# Nanobody substitutions against Cystatin-B

The target is Cystatin-B from Clupeocephala.

Target sequence: MLCGGTSQAKEADQEIQQLCDSMKPHAEQKAGKTYDVFTARSYKTQVVAGTNYFIKVHVGGDDHVHLRVHKQLPCNGGETSLSAMQQSKTHHDPIEFF

Starting nanobody, numbered sequentially along the chain: QVQLVESGGGLVQAGGSLRLSCTASGRTISHMDFAWFRQAPGKEREFLATVLGATGGTYYMDSVKGRFTISRDKGKNTVYLQMDSLKPEDTAVYYCTAESLISIDGAYWGQGTQVTVSS

In silico complex, binder last:
């Protein structure tokens, strides 16, 4: 995250949706349920050792989840993983770092 | 599909400079993390530097920090490695890599460009 700057959520694009699709089984495992709808809406990024993506995902009705997906630095293999998840969000809930 | 083409390698005397370029072609790659690696004869491939697509953050190995600079053209599919104060031990084939958010494709690798630093 840039110090002193304001981070604005970006609209999800096809690449972010594809990332979410790859994380979907892991999200279902964490949530203990299956999702028939899993549509990425928006995301923020954070500089860590690599990148954290915080993604708002629509899962039906007004129900949303926020995913934290970590992508490793290339020198560490560049793998992505679902590192945390927040459930029971609405489309109005802002993406916050967690 | 993403294709990476490196250029700018060659023969240079110790203490000299070279600028390597890596041009990516194919689909839109706004989220790609780019990196440079090198491989000297008889040695394992070595990570040198990366520029992260989402944040613009850069990371360098200690062995090249201060001498090498990775950069990316704004809004472009071109990544550079500026190499200053070159040493004979920097002699290697230099590879550009790109990693998408989708792990299924893995990392894309260029064919490499030879850098030879003479004493």
């Amino acid at each position: 995250m840039l110090c002193g700057g304001t981070s604005q959520a970006k609209e999800a694009d096809q690449e972010i949706q594809q990332l979410c699709d790859s994380m979907k089984p892991h999200a279902e495992q964490k949530a203990g349920k299956t999702y028939d709808v899993f549509t990425a809406r928006s995301y923020k990024t954070q500089v860590v050792a690599g990148t954290n993506y915080f993604i708002k995902v629509h899962v039906g009705g007004d129900d949303h989840v926020h995913l934290r997906v970590h992508k490793q630095l290339p020198c560490n293999g560049g793998e992505t993983s679902l590192s945390a998840m927040q459930q029971s969000k609405t489309h109005h809930d802002p993406i916050e770092f967690f | 599909q993403v294709q990476l083409v490196e250029s700018g390698g060659g023969l240079v005397q110790a203490g000299g400079s070279l600028r390597l370029s890596c041009t990516a072609s194919g689909r839109t790659i706004s989220h790609m993390d780019f990196a440079w690696f090198r491989q000297a004869p008889g040695k394992e491939r070595e990570f040198l530097a990366t520029v992260l697509g989402a944040t613009g953050g850069t990371y360098y190995m200690d062995s090249v920090k201060g001498r090498f600079t990775i950069s990316r053209d704004k809004g472009k599919n071109t990544v550079y490695l500026q190499m200053d104060s070159l040493k004979p031990e920097d002699t290697a084939v230099y590879y550009c890599t790109a990693e998408s958010l989708i792990s299924i494709d893995g990392a894309y690798w260029g064919q490499g460009t030879q850098v030879t630093v003479s004493s």

Structures and outcomes alike are computed rather than measured, so every statement about binding rests on a predicted score for the interface.

## The binder's CDRs against the target's helix, strands and loops

Step 1. Binder Ala54 touches target Tyr53, and binder Leu101 rests on target Glu15, Leu19 and Tyr53. What follows from changing alanine 54 to valine and leucine 101 to proline?

Prediction: The variant ranks far worse than the starting design and has no reliable pose. Valine may crowd its site, or proline may distort CDR3.

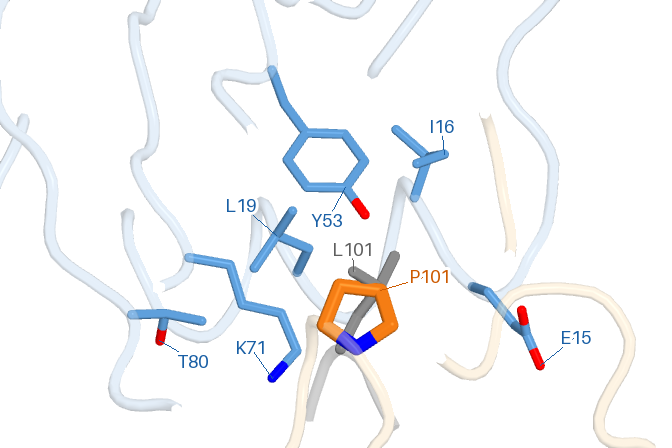
Leucine 101 to proline near target Glu15, Leu19 and Tyr53, with the old side chain gray, the new one orange and target residues blue. Each close-up shows one of several predicted models, with close polar atoms joined by dashes; the text goes by what most predictions agree on, which may be fewer bonds.

Step 2. Binder Leu52 contacts target Gly50 and Leu73, while binder Glu99 forms a salt bridge with target Lys71 and touches Pro74. How do leucine 52 to aspartate and glutamate 99 to valine fare?

Prediction: Binding is predicted to be much weaker, and the placement is uncertain. Burying a charge against target Leu73 is a plausible cost, though either substitution could be responsible.

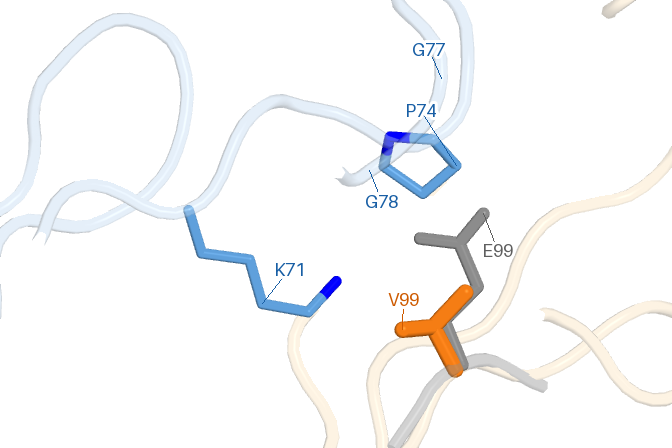
Glutamate 99 to valine, overlaid on the earlier pose, near target Lys71 and Pro74.

Step 3. Binder Ala35 touches target Pro74; binder Tyr59 hydrogen-bonds to the target's Val48 backbone and lies against Leu73. What about alanine 35 to serine with tyrosine 59 to arginine?

Prediction: The pair is inferior by the score. Ser35 only grazes Pro74, and Arg59 keeps the Leu73 contact without the hydrogen bond. Either loss may matter.

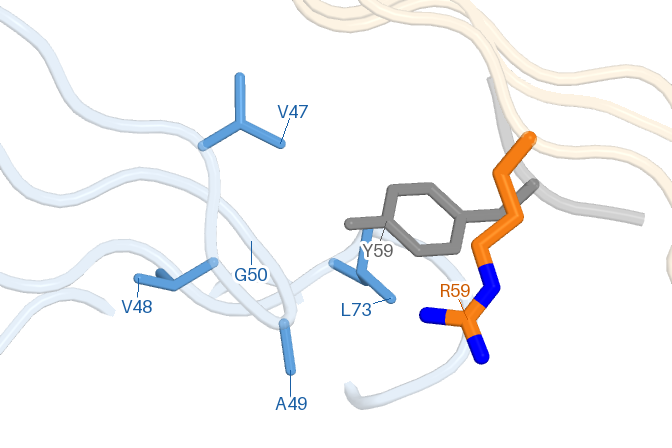
Tyrosine 59 to arginine near target Val48 and Leu73.

Step 4. Binder Thr50 sits against target Pro74, and binder Tyr59 meets target Val48 and Leu73. What happens with threonine 50 to glycine and tyrosine 59 to glycine?

Prediction: This ranks far worse, with no dependable pose. Removing both side chains probably strips away support for the target's loops.

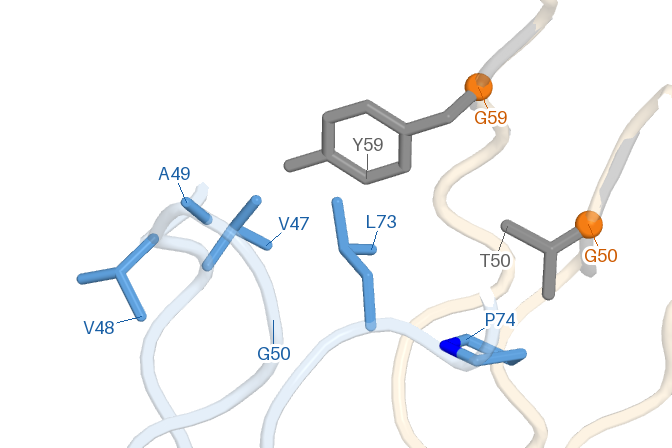
Threonine 50 and tyrosine 59 to glycine, overlaid on the earlier pose, near target Val48, Leu73 and Pro74.

Step 5. Binder Ile102 leans on Gln18 in the target's helix. What does isoleucine 102 to asparagine do?

Prediction: The design is predicted to bind far more weakly and cannot be placed with confidence. The similarly sized but polar asparagine suggests that nonpolar surface matters here.

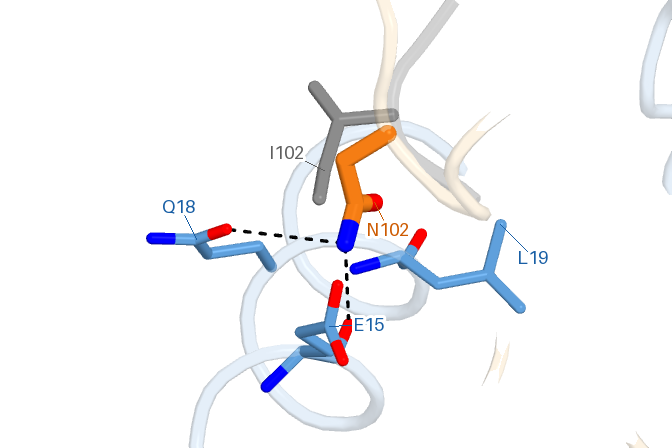
Isoleucine 102 to asparagine near target Gln18 and Leu19.

Step 6. Binder Tyr59 reaches the target's Val48 backbone and Leu73. How does tyrosine 59 to tryptophan compare?

Prediction: It ranks worse. Trp59 makes no lasting target contact, so an aromatic ring alone seems insufficient. Like arginine and glycine, it lacks tyrosine's ring-mounted hydroxyl.

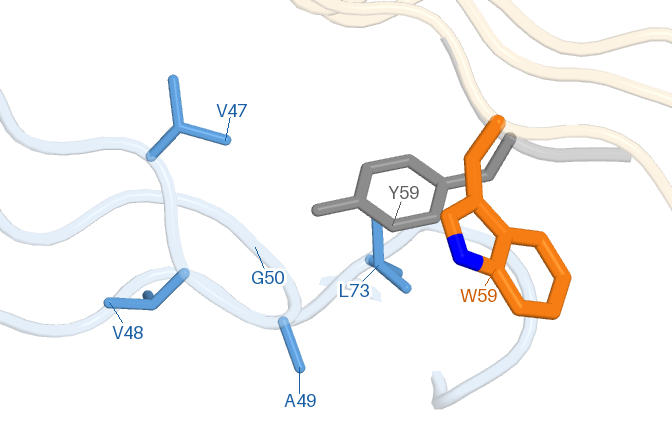
Tyrosine 59 to tryptophan near target Val48 and Leu73.

Step 7. Binder Leu52 covers target Gly50 and Leu73, and binder Glu99 meets target Lys71 and Pro74. What comes of leucine 52 to aspartate with glutamate 99 to serine?

Prediction: The variant is far inferior by the score and lacks a trustworthy pose. Asp52, shared with step 2, is a suspect but is never tested alone. The starting design remains the best so far.

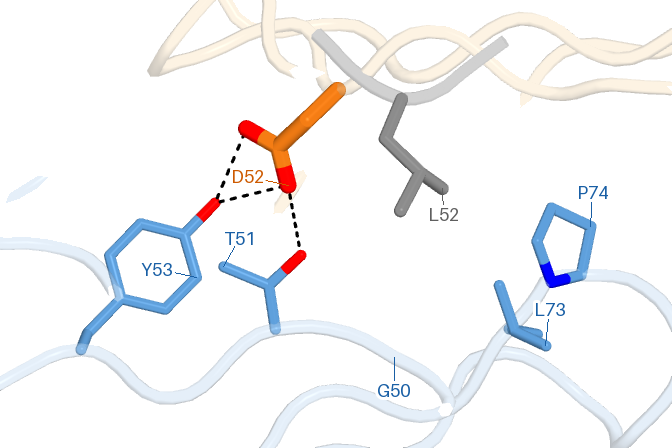
Leucine 52 to aspartate near target Gly50 and Leu73.

## CDR1 and CDR3 around target Glu15 and Lys71

Step 8. Neither Ile29 nor Ser103 of the binder touches the target steadily. What is the effect of isoleucine 29 to asparagine and serine 103 to arginine?

Prediction: This ranks better and becomes the best design so far. Asn29 meets target Glu15, while Arg103 hydrogen-bonds to the target's Gly77 backbone and rests on Gly78. Both probably extend the interface, and their shares cannot be separated.

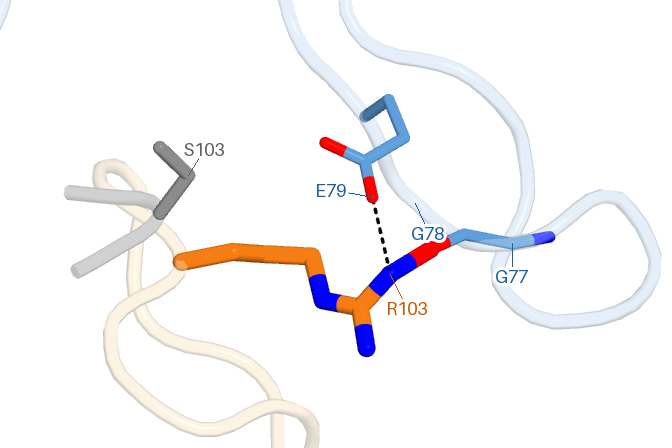
Serine 103 to arginine near target Gly77, Gly78 and Glu79.

Step 9. Binder Glu99 pairs with target Lys71 and touches Pro74; binder Ser100 only brushes that lysine. How do glutamate 99 to methionine and serine 100 to glycine fare?

Prediction: The design is predicted to bind more tightly, and both substitutions carry forward. Met99 keeps the Pro74 contact and hydrogen-bonds to Lys71 through backbone. Gly100 still only brushes Lys71, and binder Arg103 now reaches target Glu79. The salt bridge at 99 appears dispensable in this pair, perhaps because CDR3 settles differently.

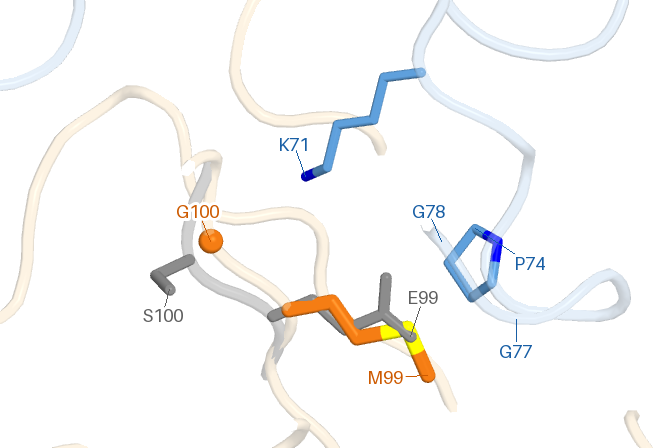
Glutamate 99 to methionine and serine 100 to glycine near target Lys71 and Pro74.

Step 10. Binder Asn29 touches target Glu15, and binder Leu101 contacts target Glu15, Leu19 and Tyr53. What about asparagine 29 to aspartate with leucine 101 to valine?

Prediction: The pair ranks far worse than the best design so far. The contacts persist, but Asp29 puts a negative charge beside Glu15. Repulsion, a looser fit by the shorter valine, or both could explain it.

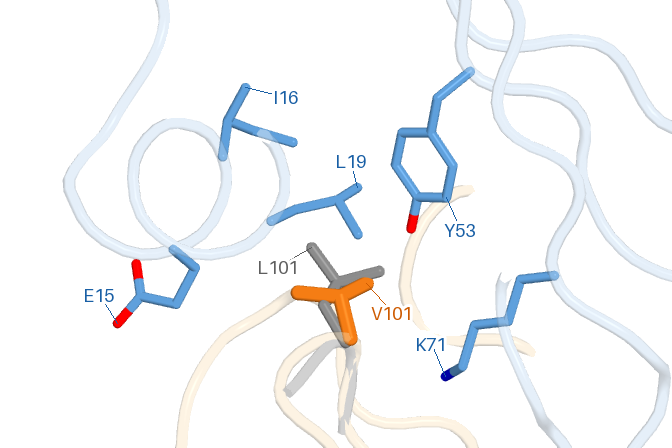
Leucine 101 to valine near target Glu15, Leu19 and Tyr53.

Step 11. Binder Ile102 now lies against target Gln18 and Leu19. What follows from isoleucine 102 to proline?

Prediction: Predicted binding weakens. Pro102 keeps both contacts, and binder His31 and Gly100 gain backbone hydrogen bonds with target Lys71, but binder Leu101 loses target Glu15. Proline may shift the loop while preserving nonpolar surface that asparagine lacks.

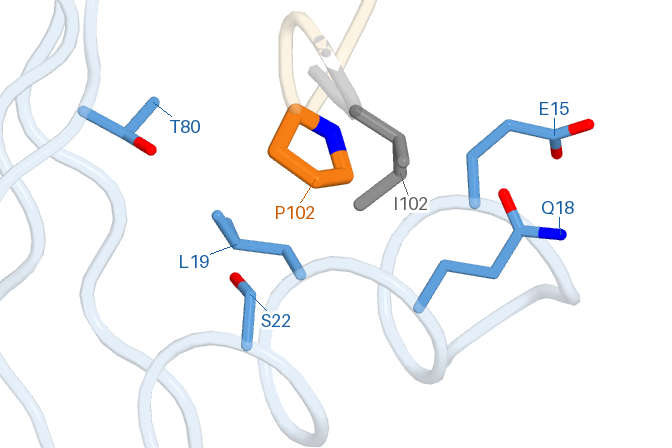
Isoleucine 102 to proline near target Gln18 and Leu19.

Step 12. Binder Met99 engages target Lys71 and Pro74, while binder Gly100 grazes Lys71. What happens with methionine 99 to alanine and glycine 100 to glutamate?

Prediction: By the score, this is far inferior. Ala99 loses Pro74 and scarcely reaches Lys71; Glu100 makes a backbone hydrogen bond to the lysine but no salt bridge. Binder Arg103 also loses its packing against target Glu79. Reduced packing may contribute, though neither substitution is isolated.

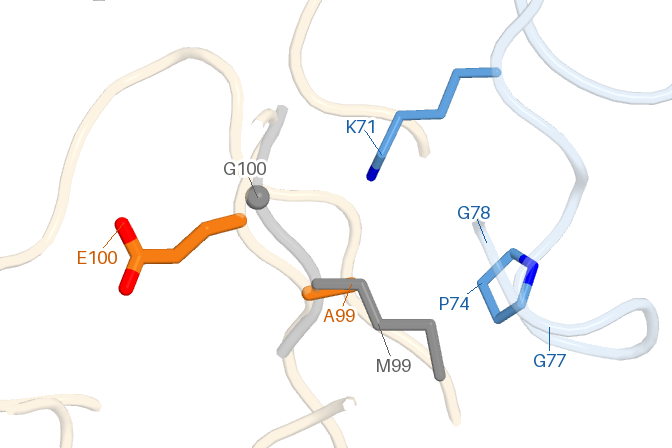
Methionine 99 to alanine and glycine 100 to glutamate near target Lys71 and Pro74.

## CDR2 and CDR3 around target Val47 and Tyr53

Step 13. Binder Ala54 sits against target Thr45 and Tyr53. What does alanine 54 to leucine do?

Prediction: It ranks far worse. Leu54 retains Tyr53 but loses Thr45. Together with the valine result, this suggests little room against the target's strands.

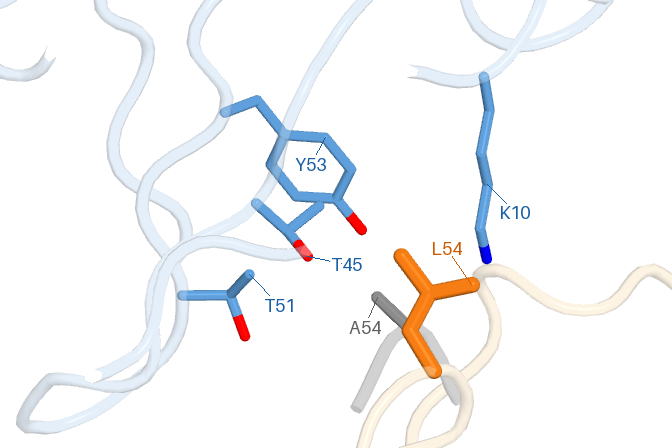
Alanine 54 to leucine near target Thr45 and Tyr53.

Step 14. Binder Gly57 has no stable target contact. How does glycine 57 to alanine compare?

Prediction: Superior by the score, it becomes the best design so far. Ala57 reaches target Val47, binder His31 packs against target Asp13, and binder Gly100 gains a backbone hydrogen bond with target Lys71. The added methyl group plausibly suits the nonpolar valine.

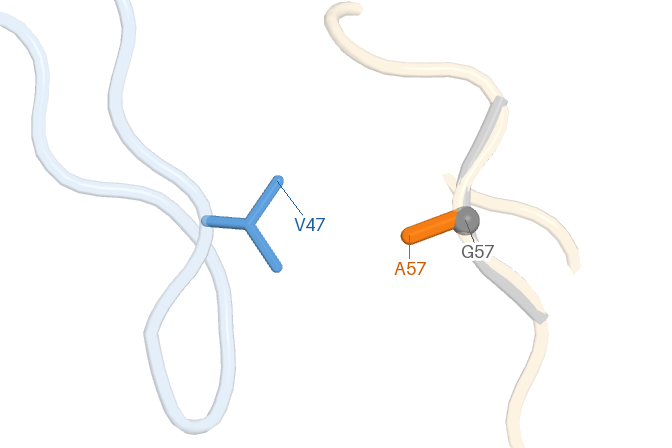
Glycine 57 to alanine near target Val47.

Step 15. Binder Ala57 touches target Val47. What comes of alanine 57 to methionine?

Prediction: The ranking is essentially unchanged, so alanine stays. Met57 also touches Val47, while binder Gly100 loses its hydrogen bond with target Lys71. A methyl group seems to be enough.

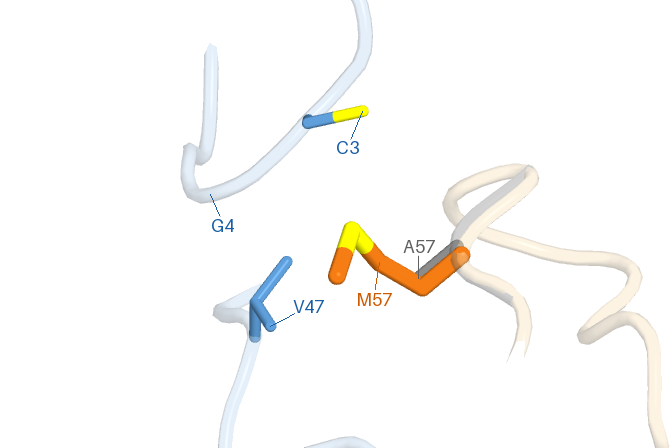
Alanine 57 to methionine near target Cys3, Gly4 and Val47.

Step 16. Binder Ala54 contacts target Tyr53. Binder Arg103 hydrogen-bonds to the target's Gly77 and Gly78 backbone and forms a salt bridge with Glu79. What about alanine 54 to leucine with arginine 103 to glutamate?

Prediction: The variant is predicted to bind much more weakly. Leu54 still touches Tyr53, while Glu103 loses arginine's bonds and faces the like charge of Glu79. Repulsion is plausible, but Leu54 alone already carries a large penalty.

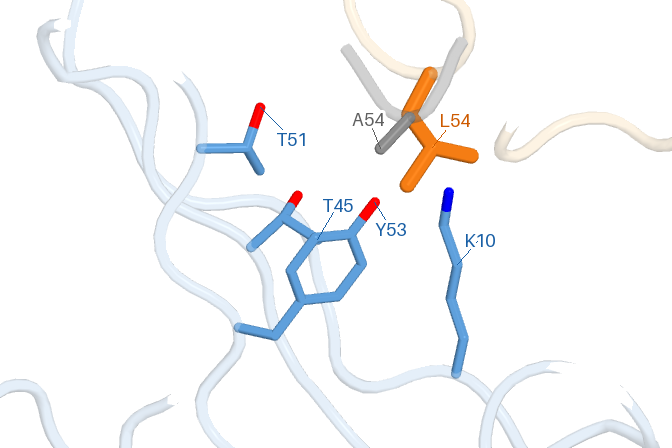
Alanine 54 to leucine near target Thr45 and Tyr53.

Step 17. Binder Leu101 nestles among target Glu15, Leu19 and Tyr53. How does leucine 101 to histidine fare?

Prediction: It ranks far worse. His101 keeps those neighbors and adds a backbone hydrogen bond with target Thr80, and binder Asn29 hydrogen-bonds to target Glu15. However, binder Ile102 loses target Leu19, and binder His31 loses its packing against target Asp13. This largely nonpolar site probably prefers leucine's shape and chemistry, consistent with the proline and valine variants.

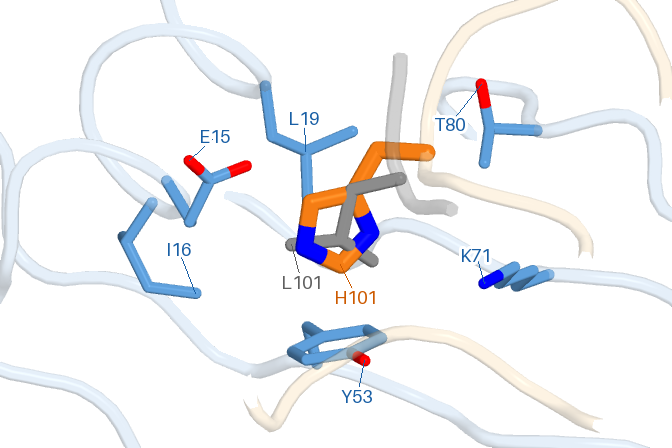
Leucine 101 to histidine near target Glu15, Leu19, Tyr53 and Thr80.

## The whole interface

The best design overall comes from step 14 and carries Asn29, Ala57, Met99, Gly100 and Arg103. It ranks far better than the start, with a confidently predicted interface.

Final sequence: QVQLVESGGGLVQAGGSLRLSCTASGRTNSHMDFAWFRQAPGKEREFLATVLGATGATYYMDSVKGRFTISRDKGKNTVYLQMDSLKPEDTAVYYCTAMGLIRIDGAYWGQGTQVTVSS

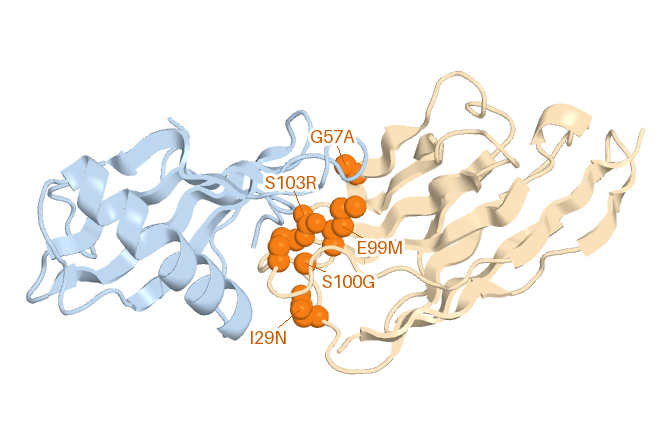
The final complex, with the target pale blue, the binder pale orange and side chains that differ from the start as orange spheres.

The predictions favor nonpolar binder side chains of fitting size: Leu101 and Ile102 against the target's helix, a small Ala54 against Tyr53, and alanine or methionine at 57 against Val47. Binder Leu52, Thr50, Ala35 and Met99 cover the target's Leu73 and Pro74 region, though their evidence comes only from paired substitutions.

The favored polar contacts are binder Tyr59 with the target's Val48 backbone, binder Arg103 with target Gly77 to Glu79, and a neutral binder Asn29 beside target Glu15. Binder Asp33 and the backbone of Met99 and Gly100 engage target Lys71.

The predictions argue against enlarging binder position 54 or replacing Tyr59, Leu101 or Ile102 with the residues tried. Less certainly, they also disfavor negative charge at binder positions 29, 52, 100 and 103.